User: The target is small ribosomal subunit protein uS9, or possibly one domain of it. Its site spans a face of beta strands, nearby loops and the N-terminal segment.

Target sequence: MMDKAIFNGLGRRKTSVARVYIVSGNGKLTINDKIFASAEEYFKDRVRARHAFEPLVVTNNDGKLDVFVRVEGGGLSGQAGAVRLALARALIKMDTSFKPVLKSHGMLSRDPRMVERKKYGLRKARRAPQYSKR

Starting nanobody: QVQLVESGGGLVQAGGSLRLSCAASGFDFEFNVMAWYRQAPGKQRELVAAILFTTLIDYADFVKGRFTISRGNAKNTVYLQMNSLSVEDTAVYYCATSNPTSLRSEPKYWGQGTQVTVSS

In silico complex, binder last:
Amino acid sequence: MMDKAIFNGLGRRKTSVARVYIVSGNGKLTINDKIFASAEEYFKDRVRARHAFEPLVVTNNDGKLDVFVRVEGGGLSGQAGAVRLALARALIKMDTSFKPVLKSHGMLSRDPRMVERKKYGLRKARRAPQYSKR
Amino acid sequence: QVQLVESGGGLVQAGGSLRLSCAASGFDFEFNVMAWYRQAPGKQRELVAAILFTTLIDYADFVKGRFTISRGNAKNTVYLQMNSLSVEDTAVYYCATSNPTSLRSEPKYWGQGTQVTVSS
């Protein structure tokens, strides 16, 4: 058995761009030519790291794939969002049955906060109105 | 201008070793599959080994642990260490590159080849 299919996806968040490659494996993580024991080692923050790699968790692929990331531009939070989108897109190429769960978790939107605000009018509630404007 | 330049071929006795090198330029070396193919007289060109990044590797079944593919990204070079050579390994060995959709993706560019001859 010699053929390992490799899937990739491109993601952007603000000025950050990420391309993610996935293949069957055992959880190896490579970012910008460096091997990392965890995403937190790169992202320097547990919340940011979890955000970036949540697509693996919701598709039950954590620990089952080797992930190779090229990411550049912006800050680490933007990069985490770019990786998240790129990874979600790569997973759909690997198996289209992941699309409903990824979509339902907002992982296929470039800016899920913007989509949520428009849908529910949360922009008004979030606009922390001045003390006298309510 | 993609260039792939193989070196390291030659004449070797059965049981011996050779190390092939392929210097690459003109493309994004890191994110392309690099591969070694071979073509023996009267046979079709066949995959020997393929690599993406430094650790995603595939070998043809006939290699049986005798060959090792590796890459040095700082030198834009891919290598094939060939040990325990037999007469059936006699062939022209080609370096090739392809898109990273599979380690067995159809190559887009080929080198000129380097002759490996194994004498009994």

How do the two meet?

Reply: All structures and outcomes here are computed predictions, with no measurements behind them. Numbering is sequential along each chain, not an antibody scheme.

In the binder's CDR1, Phe31 rests against target Tyr21 and Arg70, while Glu30 forms a salt bridge with Arg70 but lies near the target's similarly charged Asp33. In CDR2, Leu52, Phe53 and Leu56 cover a hydrophobic target patch of Ile6, Tyr21, Val23 and Phe68. In CDR3, Pro100 meets target Tyr21, Thr101 pairs its backbone with that of target Ile6, and Ser102 and Arg104 engage target Asp3.

User: Each trial is compared with the working design, the best so far. Does the binder replacement Tyr59Phe enhance binding?

Reply: No, predicted binding is about the same. Tyr59 in CDR2 has no consistent contact, and phenylalanine only grazes target Met1. The hydroxyl seems to matter little to the interface, and the working design keeps tyrosine.

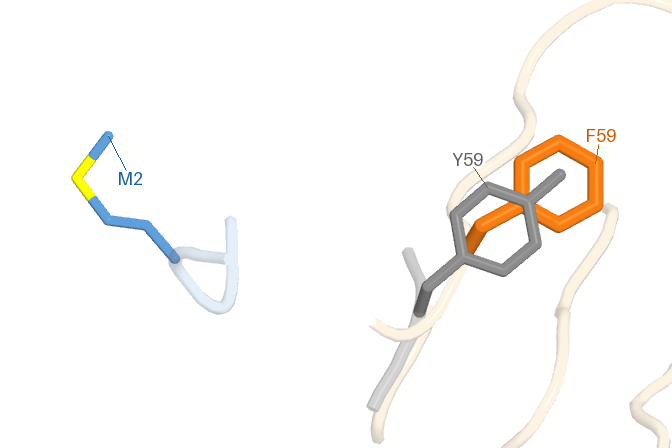
Tyr59Phe is shown near target Met2, with the old side chain gray, the new one orange and target residues blue. Each close-up shows one of several predicted models, with close polar atoms joined by dashes; the text follows the consensus of the predictions, so the two can differ.

User: Does Leu56Ile sacrifice binding strength?

Reply: Yes, a great deal of predicted strength is lost. Leu56 lies against target Ile6 and Val23, whereas the variant cannot be placed reliably. Isoleucine is just as hydrophobic but branches closer to the backbone, which suggests that shape matters on this patch. Leucine stays.

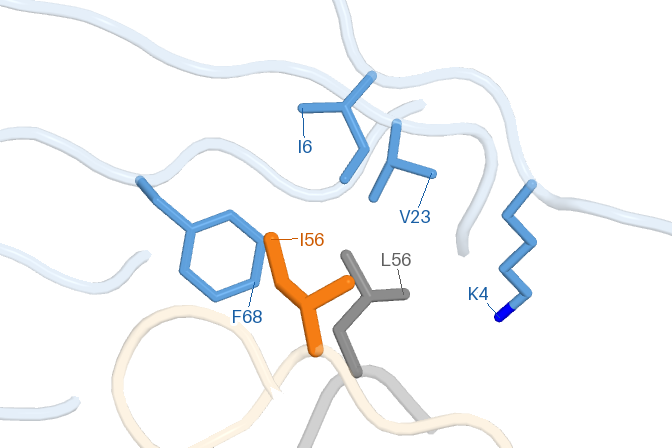
Leu56Ile is shown with target Lys4, Ile6, Val23 and Phe68.

User: Classify Thr55Lys, Asp58Ile and Ser102Asn together as affinity-enhancing, affinity-reducing or neutral.

Reply: Strongly affinity-reducing in the prediction, so none is kept. Thr55 brushes target Lys28 and Phe68, Asp58 brushes target Met2, and Ser102 hydrogen-bonds to target Asp3. The variant has no dependable placement. A lysine near Lys28 might be repelled, but the three effects cannot be separated.

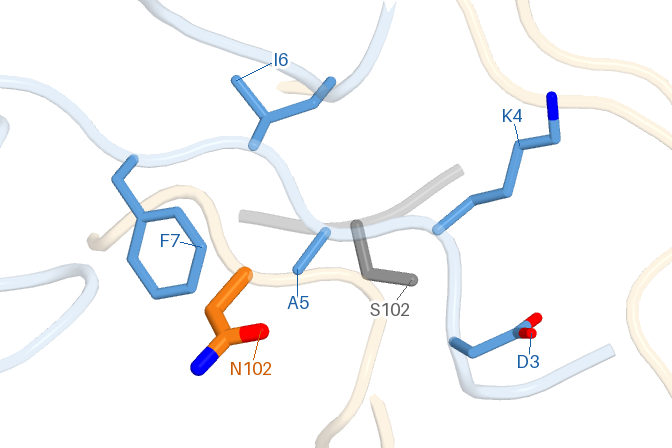
Ser102Asn is shown with target Asp3 through Phe7.

User: If Thr55Tyr and Pro100Lys were made, would binding suffer?

Reply: Yes, modelled binding would suffer badly, and both are dropped. The pair puts a bulky ring where Thr55 skims target Lys28 and Phe68, and a flexible, charged residue where Pro100 meets target Tyr21. No convincing complex emerges. Losing proline's rigidity may loosen CDR3, though either replacement could be responsible.

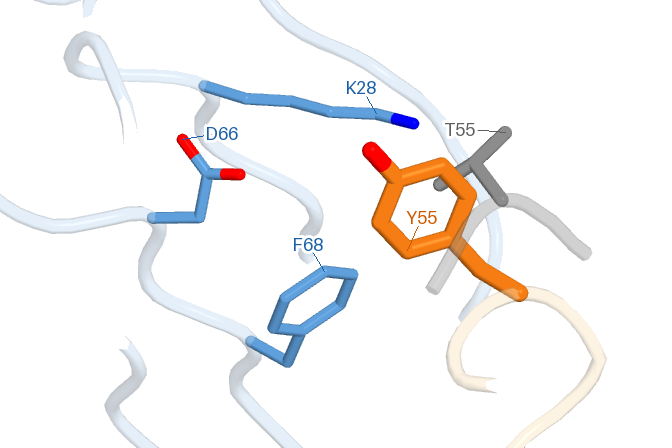
Thr55Tyr is shown with target Lys28, Asp66 and Phe68.

User: What's the verdict on Glu30Asn with Pro100Trp?

Reply: Unfavorable, with far weaker predicted binding. Neutral asparagine cannot reproduce Glu30's salt bridge to target Arg70, and tryptophan needs much more room than proline beside target Tyr21. Both are plausible costs, but the new contacts are uncertain. The working design stands.

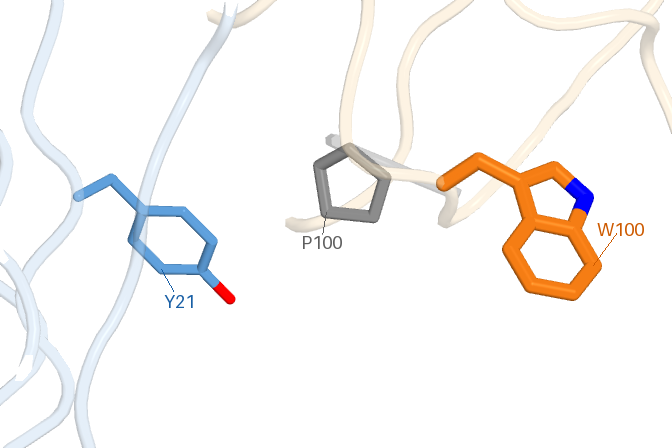
Pro100Trp is shown beside target Tyr21, with the variant laid onto the earlier design's pose.

User: Would Thr54Lys disrupt binding?

Reply: No, it is predicted to enhance binding, and Lys54 joins the working design. Threonine at this CDR2 position makes no lasting contact, while the longer lysine reaches target Asp33 and lies against it. A positive charge probably suits that acidic neighbor, although no salt bridge appears. The gain comes even as binder Leu52 eases away from target Ile6.

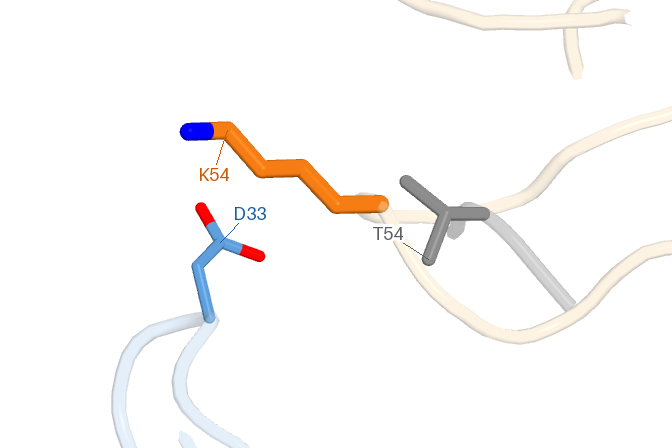
Thr54Lys is shown with target Asp33.

User: Does combining Leu52Asp, Leu56Phe and Ser102Gly enhance binding?

Reply: No, it sharply reduces computed binding and is set aside. In the working design, Leu52 grazes target Ile6, Leu56 sits against target Ile6 and Phe68, and Ser102 bonds to target Asp3. The variant finds no reliable fit. A charge beside the hydrophobic patch, a larger ring within it or the missing serine hydroxyl could each contribute.

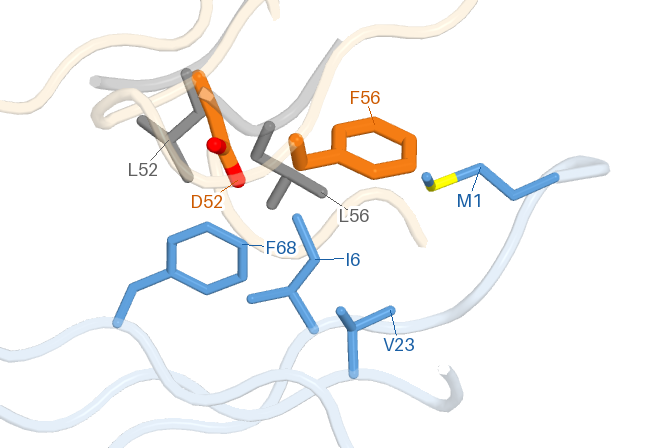
Leu56Phe and Leu52Asp are overlaid on the earlier design's pose, with target Met1, Ile6, Val23 and Phe68.

User: Do Phe31Tyr, Lys54Glu and Thr55Glu sacrifice binding strength?

Reply: Yes, predicted strength falls steeply, so none carries forward. Beforehand, Phe31 contacts target Arg19, Tyr21 and Arg70, and Lys54 meets target Asp33. Thr55 hydrogen-bonds with target Lys28 and Thr30 and leans on Ile35. The variant's position is unresolved, but two new acids near Asp33 may well be repelled. The effect of the added hydroxyl at position 31 is unknown.

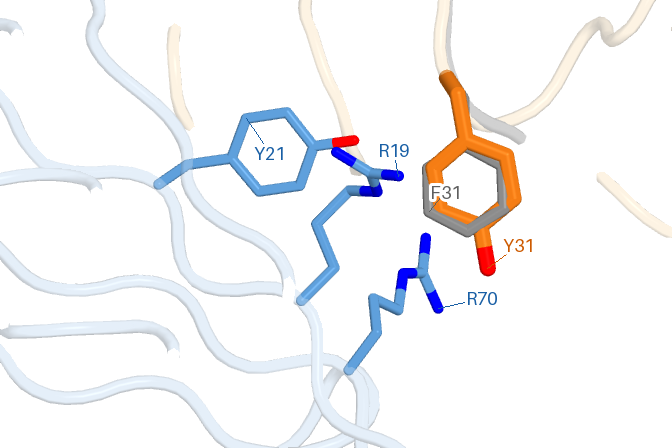
Phe31Tyr is shown with target Arg19, Tyr21 and Arg70.

User: How would you classify Phe31Glu, Lys54Asp and Arg104Asn together?

Reply: As greatly reducing predicted affinity, so the set is rejected. Glu31 trades aromatic packing for a salt bridge to target Arg19 and a hydrogen bond to Tyr21. However, Asp54 puts a negative charge beside target Asp33, and binder residue 104 moves from target Asp3 to Met2.

Binder Thr55 and Ser102 also lose their bonds to target Lys28 and Asp3, while new contacts form with Met2 and Arg70. Repulsion and lost bonds may outweigh the gains, so a new salt bridge is no guarantee of improvement.

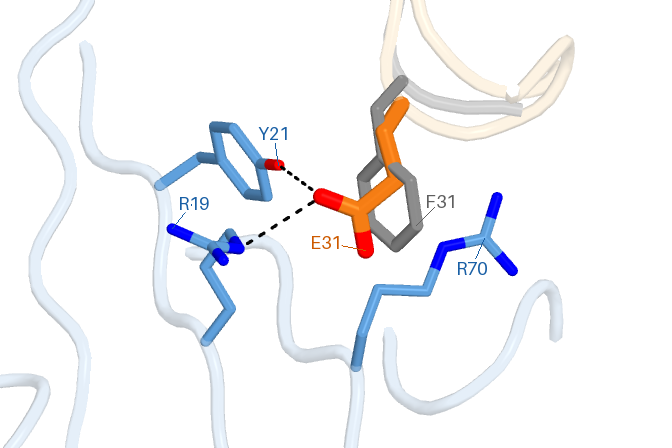
Phe31Glu is shown with target Arg19, Tyr21 and Arg70.

User: If Glu30Asp, Ile57Val and Ser102Asn were made, would binding suffer?

Reply: Yes, it is expected to suffer severely, and the working design is unchanged. The shorter Asp30 scarcely reaches target Arg70, losing the salt bridge. Position 57 has no stable contact either way, and Asn102 keeps a hydrogen bond to target Asp3. Binder Phe31, Pro100 and Arg104 lose their packing against target Arg70, Tyr21 and Asp3, respectively. Even conservative replacements can apparently unsettle several loops.

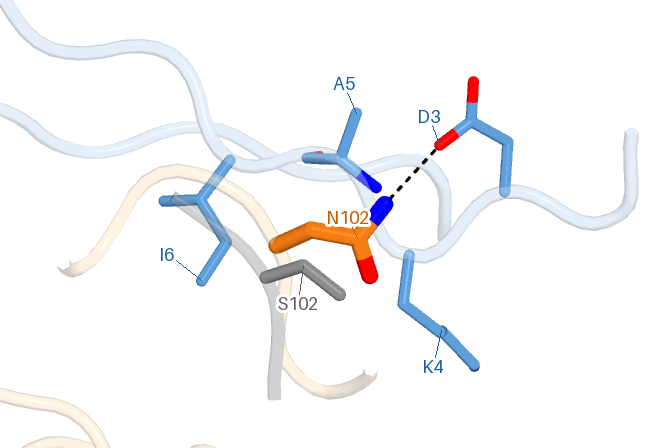
Ser102Asn is shown with target Asp3, Lys4, Ala5 and Ile6.

User: What's the verdict on Phe53Met with Thr101Ile?

Reply: Favorable: predicted binding improves, and both enter the working design. Phe53 lies against target Tyr21 and Phe68, whereas Met53 meets Tyr21 and Arg70. Ile101 preserves the backbone bond to target Ile6. Binder Leu52 now settles against target Ile6 and Tyr21, and binder Thr55 against target Thr30. Flexible methionine may let CDR2 sit more snugly, though neither replacement is tested alone.

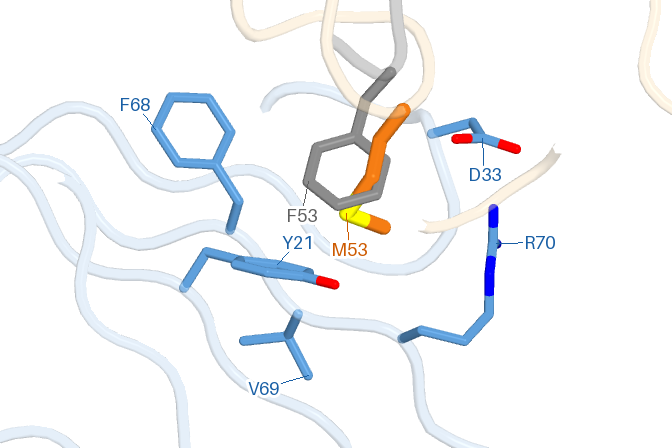
Phe53Met is shown with target Tyr21, Asp33, Phe68, Val69 and Arg70.

User: Would Arg104Tyr disrupt binding?

Reply: Yes, modelled binding is weaker, so arginine stays. Arg104 lies along target Met1 and Asp3 and has a backbone hydrogen bond with Asp3. Tyrosine contacts Met2 and Asp3 but lacks that bond. It also gives up a positive charge that probably suits the acidic Asp3.

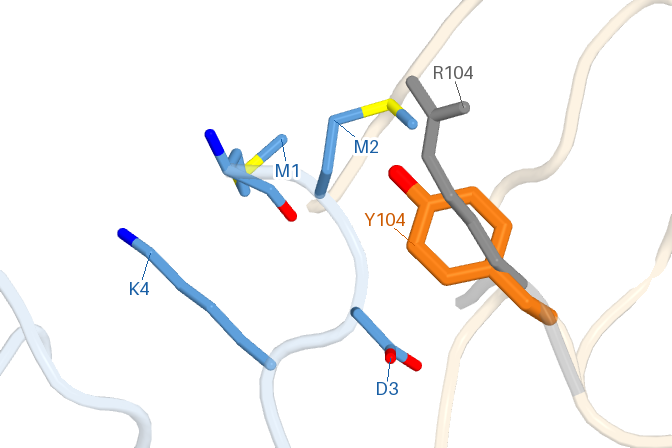
Arg104Tyr is shown with target Met1, Met2, Asp3 and Lys4.

User: Does the variant with Phe31Asn, Leu52Val and Arg104Asn enhance binding?

Reply: No, it greatly reduces predicted binding and is not kept. Asn31 exchanges the ring's packing for a backbone hydrogen bond with target Tyr21. The smaller Val52 retains target Tyr21 but loses Ile6, and Asn104 leaves target Met1 and Asp3 to skim Lys4 through Phe7.

The binder shifts, gaining CDR2 contacts with target Val23, Asp33 and Val69. It loses Glu30's salt bridge, Pro100's contact with target Tyr21 and Ile101's backbone pairing with target Ile6. Dislodging CDR3 may explain the drop, but no single replacement can be blamed.

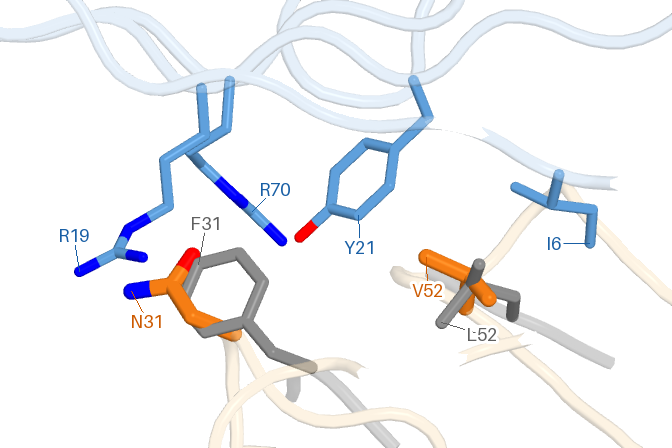
Phe31Asn and Leu52Val are shown with target Ile6, Arg19, Tyr21 and Arg70.

User: Do Glu30Asp, Lys54Tyr and Leu56Ser sacrifice binding strength?

Reply: Yes, the computed loss is large, and all are discarded. They shorten the acid that reaches target Arg70, remove the positive charge beside target Asp33, and put a small polar group where leucine covers target Ile6 and Phe68. Any of these could hurt, and there is no trustworthy bound structure to tell them apart.

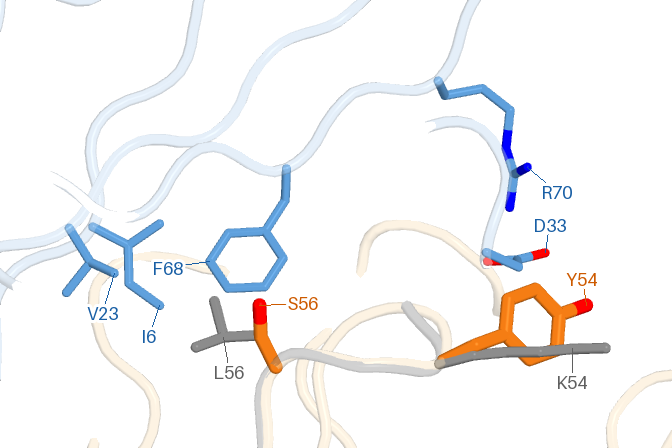
Leu56Ser and Lys54Tyr are overlaid on the earlier design's pose, with target Ile6, Val23, Asp33, Phe68 and Arg70.

User: Classify the combination of Leu52Ile, Asp58Asn and Pro100Arg.

Reply: Strongly affinity-reducing by prediction, so the working design holds. Leu52 contacts target Ile6 and Tyr21, Pro100 also meets Tyr21, and Asp58 only brushes target Met1. The variant has no clear binding orientation. Lysine, tryptophan and arginine at position 100 all accompany large losses, which suggests that proline matters, although each comes with other replacements.

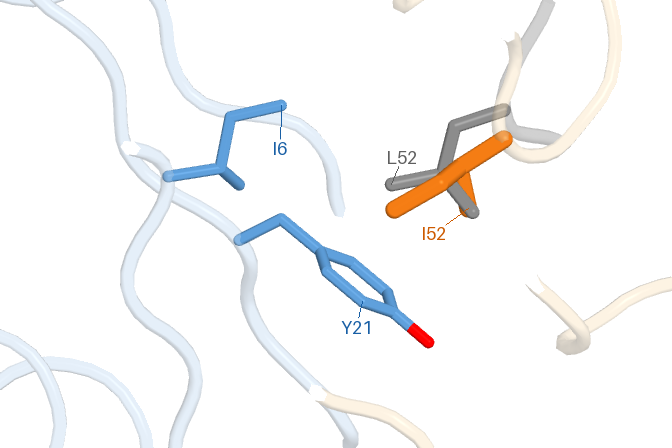
Leu52Ile is shown with target Ile6 and Tyr21.

User: If Leu103Tyr were made, would binding suffer?

Reply: Yes, predicted binding would suffer greatly, so leucine remains. Leu103 in CDR3 nestles against target Ile6, and with tyrosine the binder cannot be positioned with confidence. The larger, polar-tipped ring probably fits poorly here, close to where the two backbones pair.

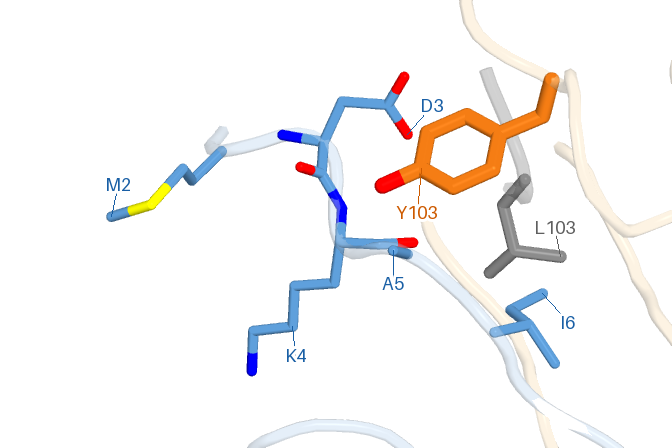
Leu103Tyr is overlaid on the earlier design's pose, with target Met2 through Ile6.

User: What's the verdict on Met53Tyr?

Reply: Unfavorable, with much weaker modelled binding, and methionine is retained. Met53 fits against target Tyr21 and Arg70, while the tyrosine variant yields no credible arrangement. Phenylalanine is accommodated here in the starting design, so a ring alone is an unlikely explanation. The extra hydroxyl, or the closer packing around CDR2, may be the obstacle.

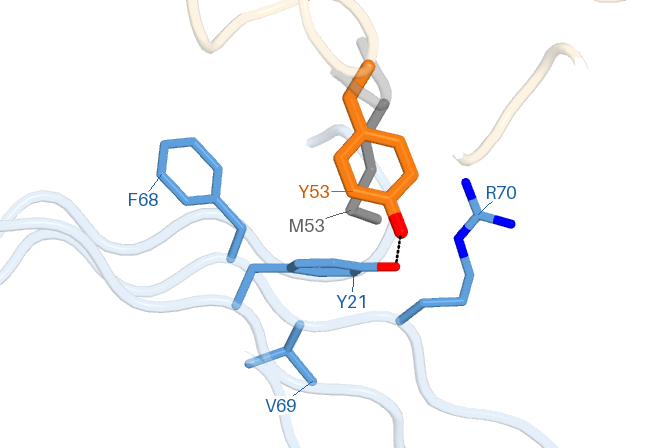
Met53Tyr is shown with target Tyr21, Phe68, Val69 and Arg70.

User: Would Phe31Asn, Asp58Gly and Ile101Thr disrupt binding?

Reply: No, they enhance predicted binding, and all three are adopted. Asn31 hydrogen-bonds to target Tyr21 in place of the ring's contacts with Arg19, Tyr21 and Arg70. Position 58 stays peripheral, grazing target Met2 instead of Met1, and the restored Thr101 keeps the backbone pairing with target Ile6.

The binder's framework Leu47 gains contact with target Met2, Met53 with target Phe68, and Thr55 with target Asp33. Meanwhile, Glu30's salt bridge disappears, as do the hydrogen bonds from Ser102 and Arg104 to target Asp3. These exchanges do not clearly explain the gain. Phe31Asn also appears in a much poorer variant, so its companions seem to matter.

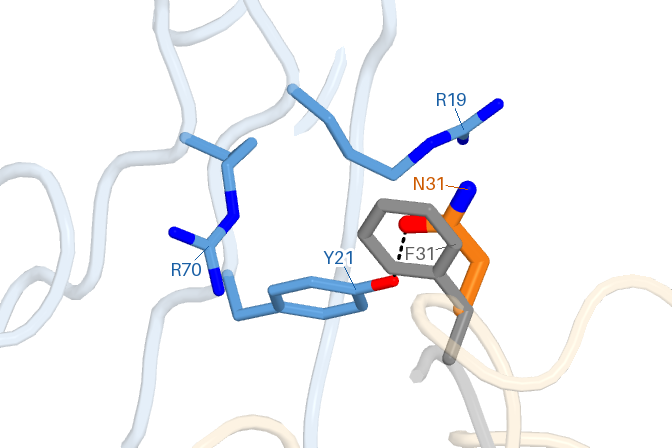
Phe31Asn is shown with target Arg19, Tyr21 and Arg70.

User: Which design is best overall?

Reply: The current working design, which differs from the start by Phe31Asn, Phe53Met, Thr54Lys and Asp58Gly. Its predicted binding is far better than the starting nanobody's, and its interface is modelled with confidence.

Final sequence: QVQLVESGGGLVQAGGSLRLSCAASGFDFENNVMAWYRQAPGKQRELVAAILMKTLIGYADFVKGRFTISRGNAKNTVYLQMNSLSVEDTAVYYCATSNPTSLRSEPKYWGQGTQVTVSS

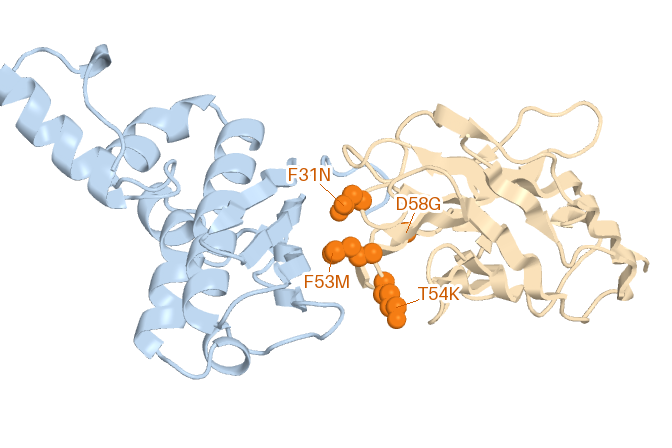
The whole final complex is shown with the target pale blue, the binder pale orange and side chains that differ from the start as orange spheres.

User: What does this target want from a binder?

Reply: The predictions favor closely fitted hydrophobic side chains over target Ile6, Tyr21 and Phe68, supplied by binder Leu52, Met53, Leu56, Pro100 and Leu103. Around that core, they favor a positive Lys54 beside target Asp33 and a small, polar Thr55 against target Thr30. Position 31 can meet target Tyr21 with a ring or, in a suitable setting, an asparagine hydrogen bond.

Along the target's N-terminal segment, binder residue 101 pairs its backbone with Ile6, as either threonine or isoleucine. Ser102 bonds to the backbone of target Met2, and Arg104 forms a salt bridge with target Asp3.

The clearest things to avoid are isoleucine at binder position 56 and tyrosine at 53, 103 or 104, since each weakens predicted binding alone. With less certainty, because the evidence comes from combinations, the predictions also favor keeping Glu30, Pro100 and Ser102, avoiding acids at 54 and 55, and keeping polar side chains away from 52 and 56.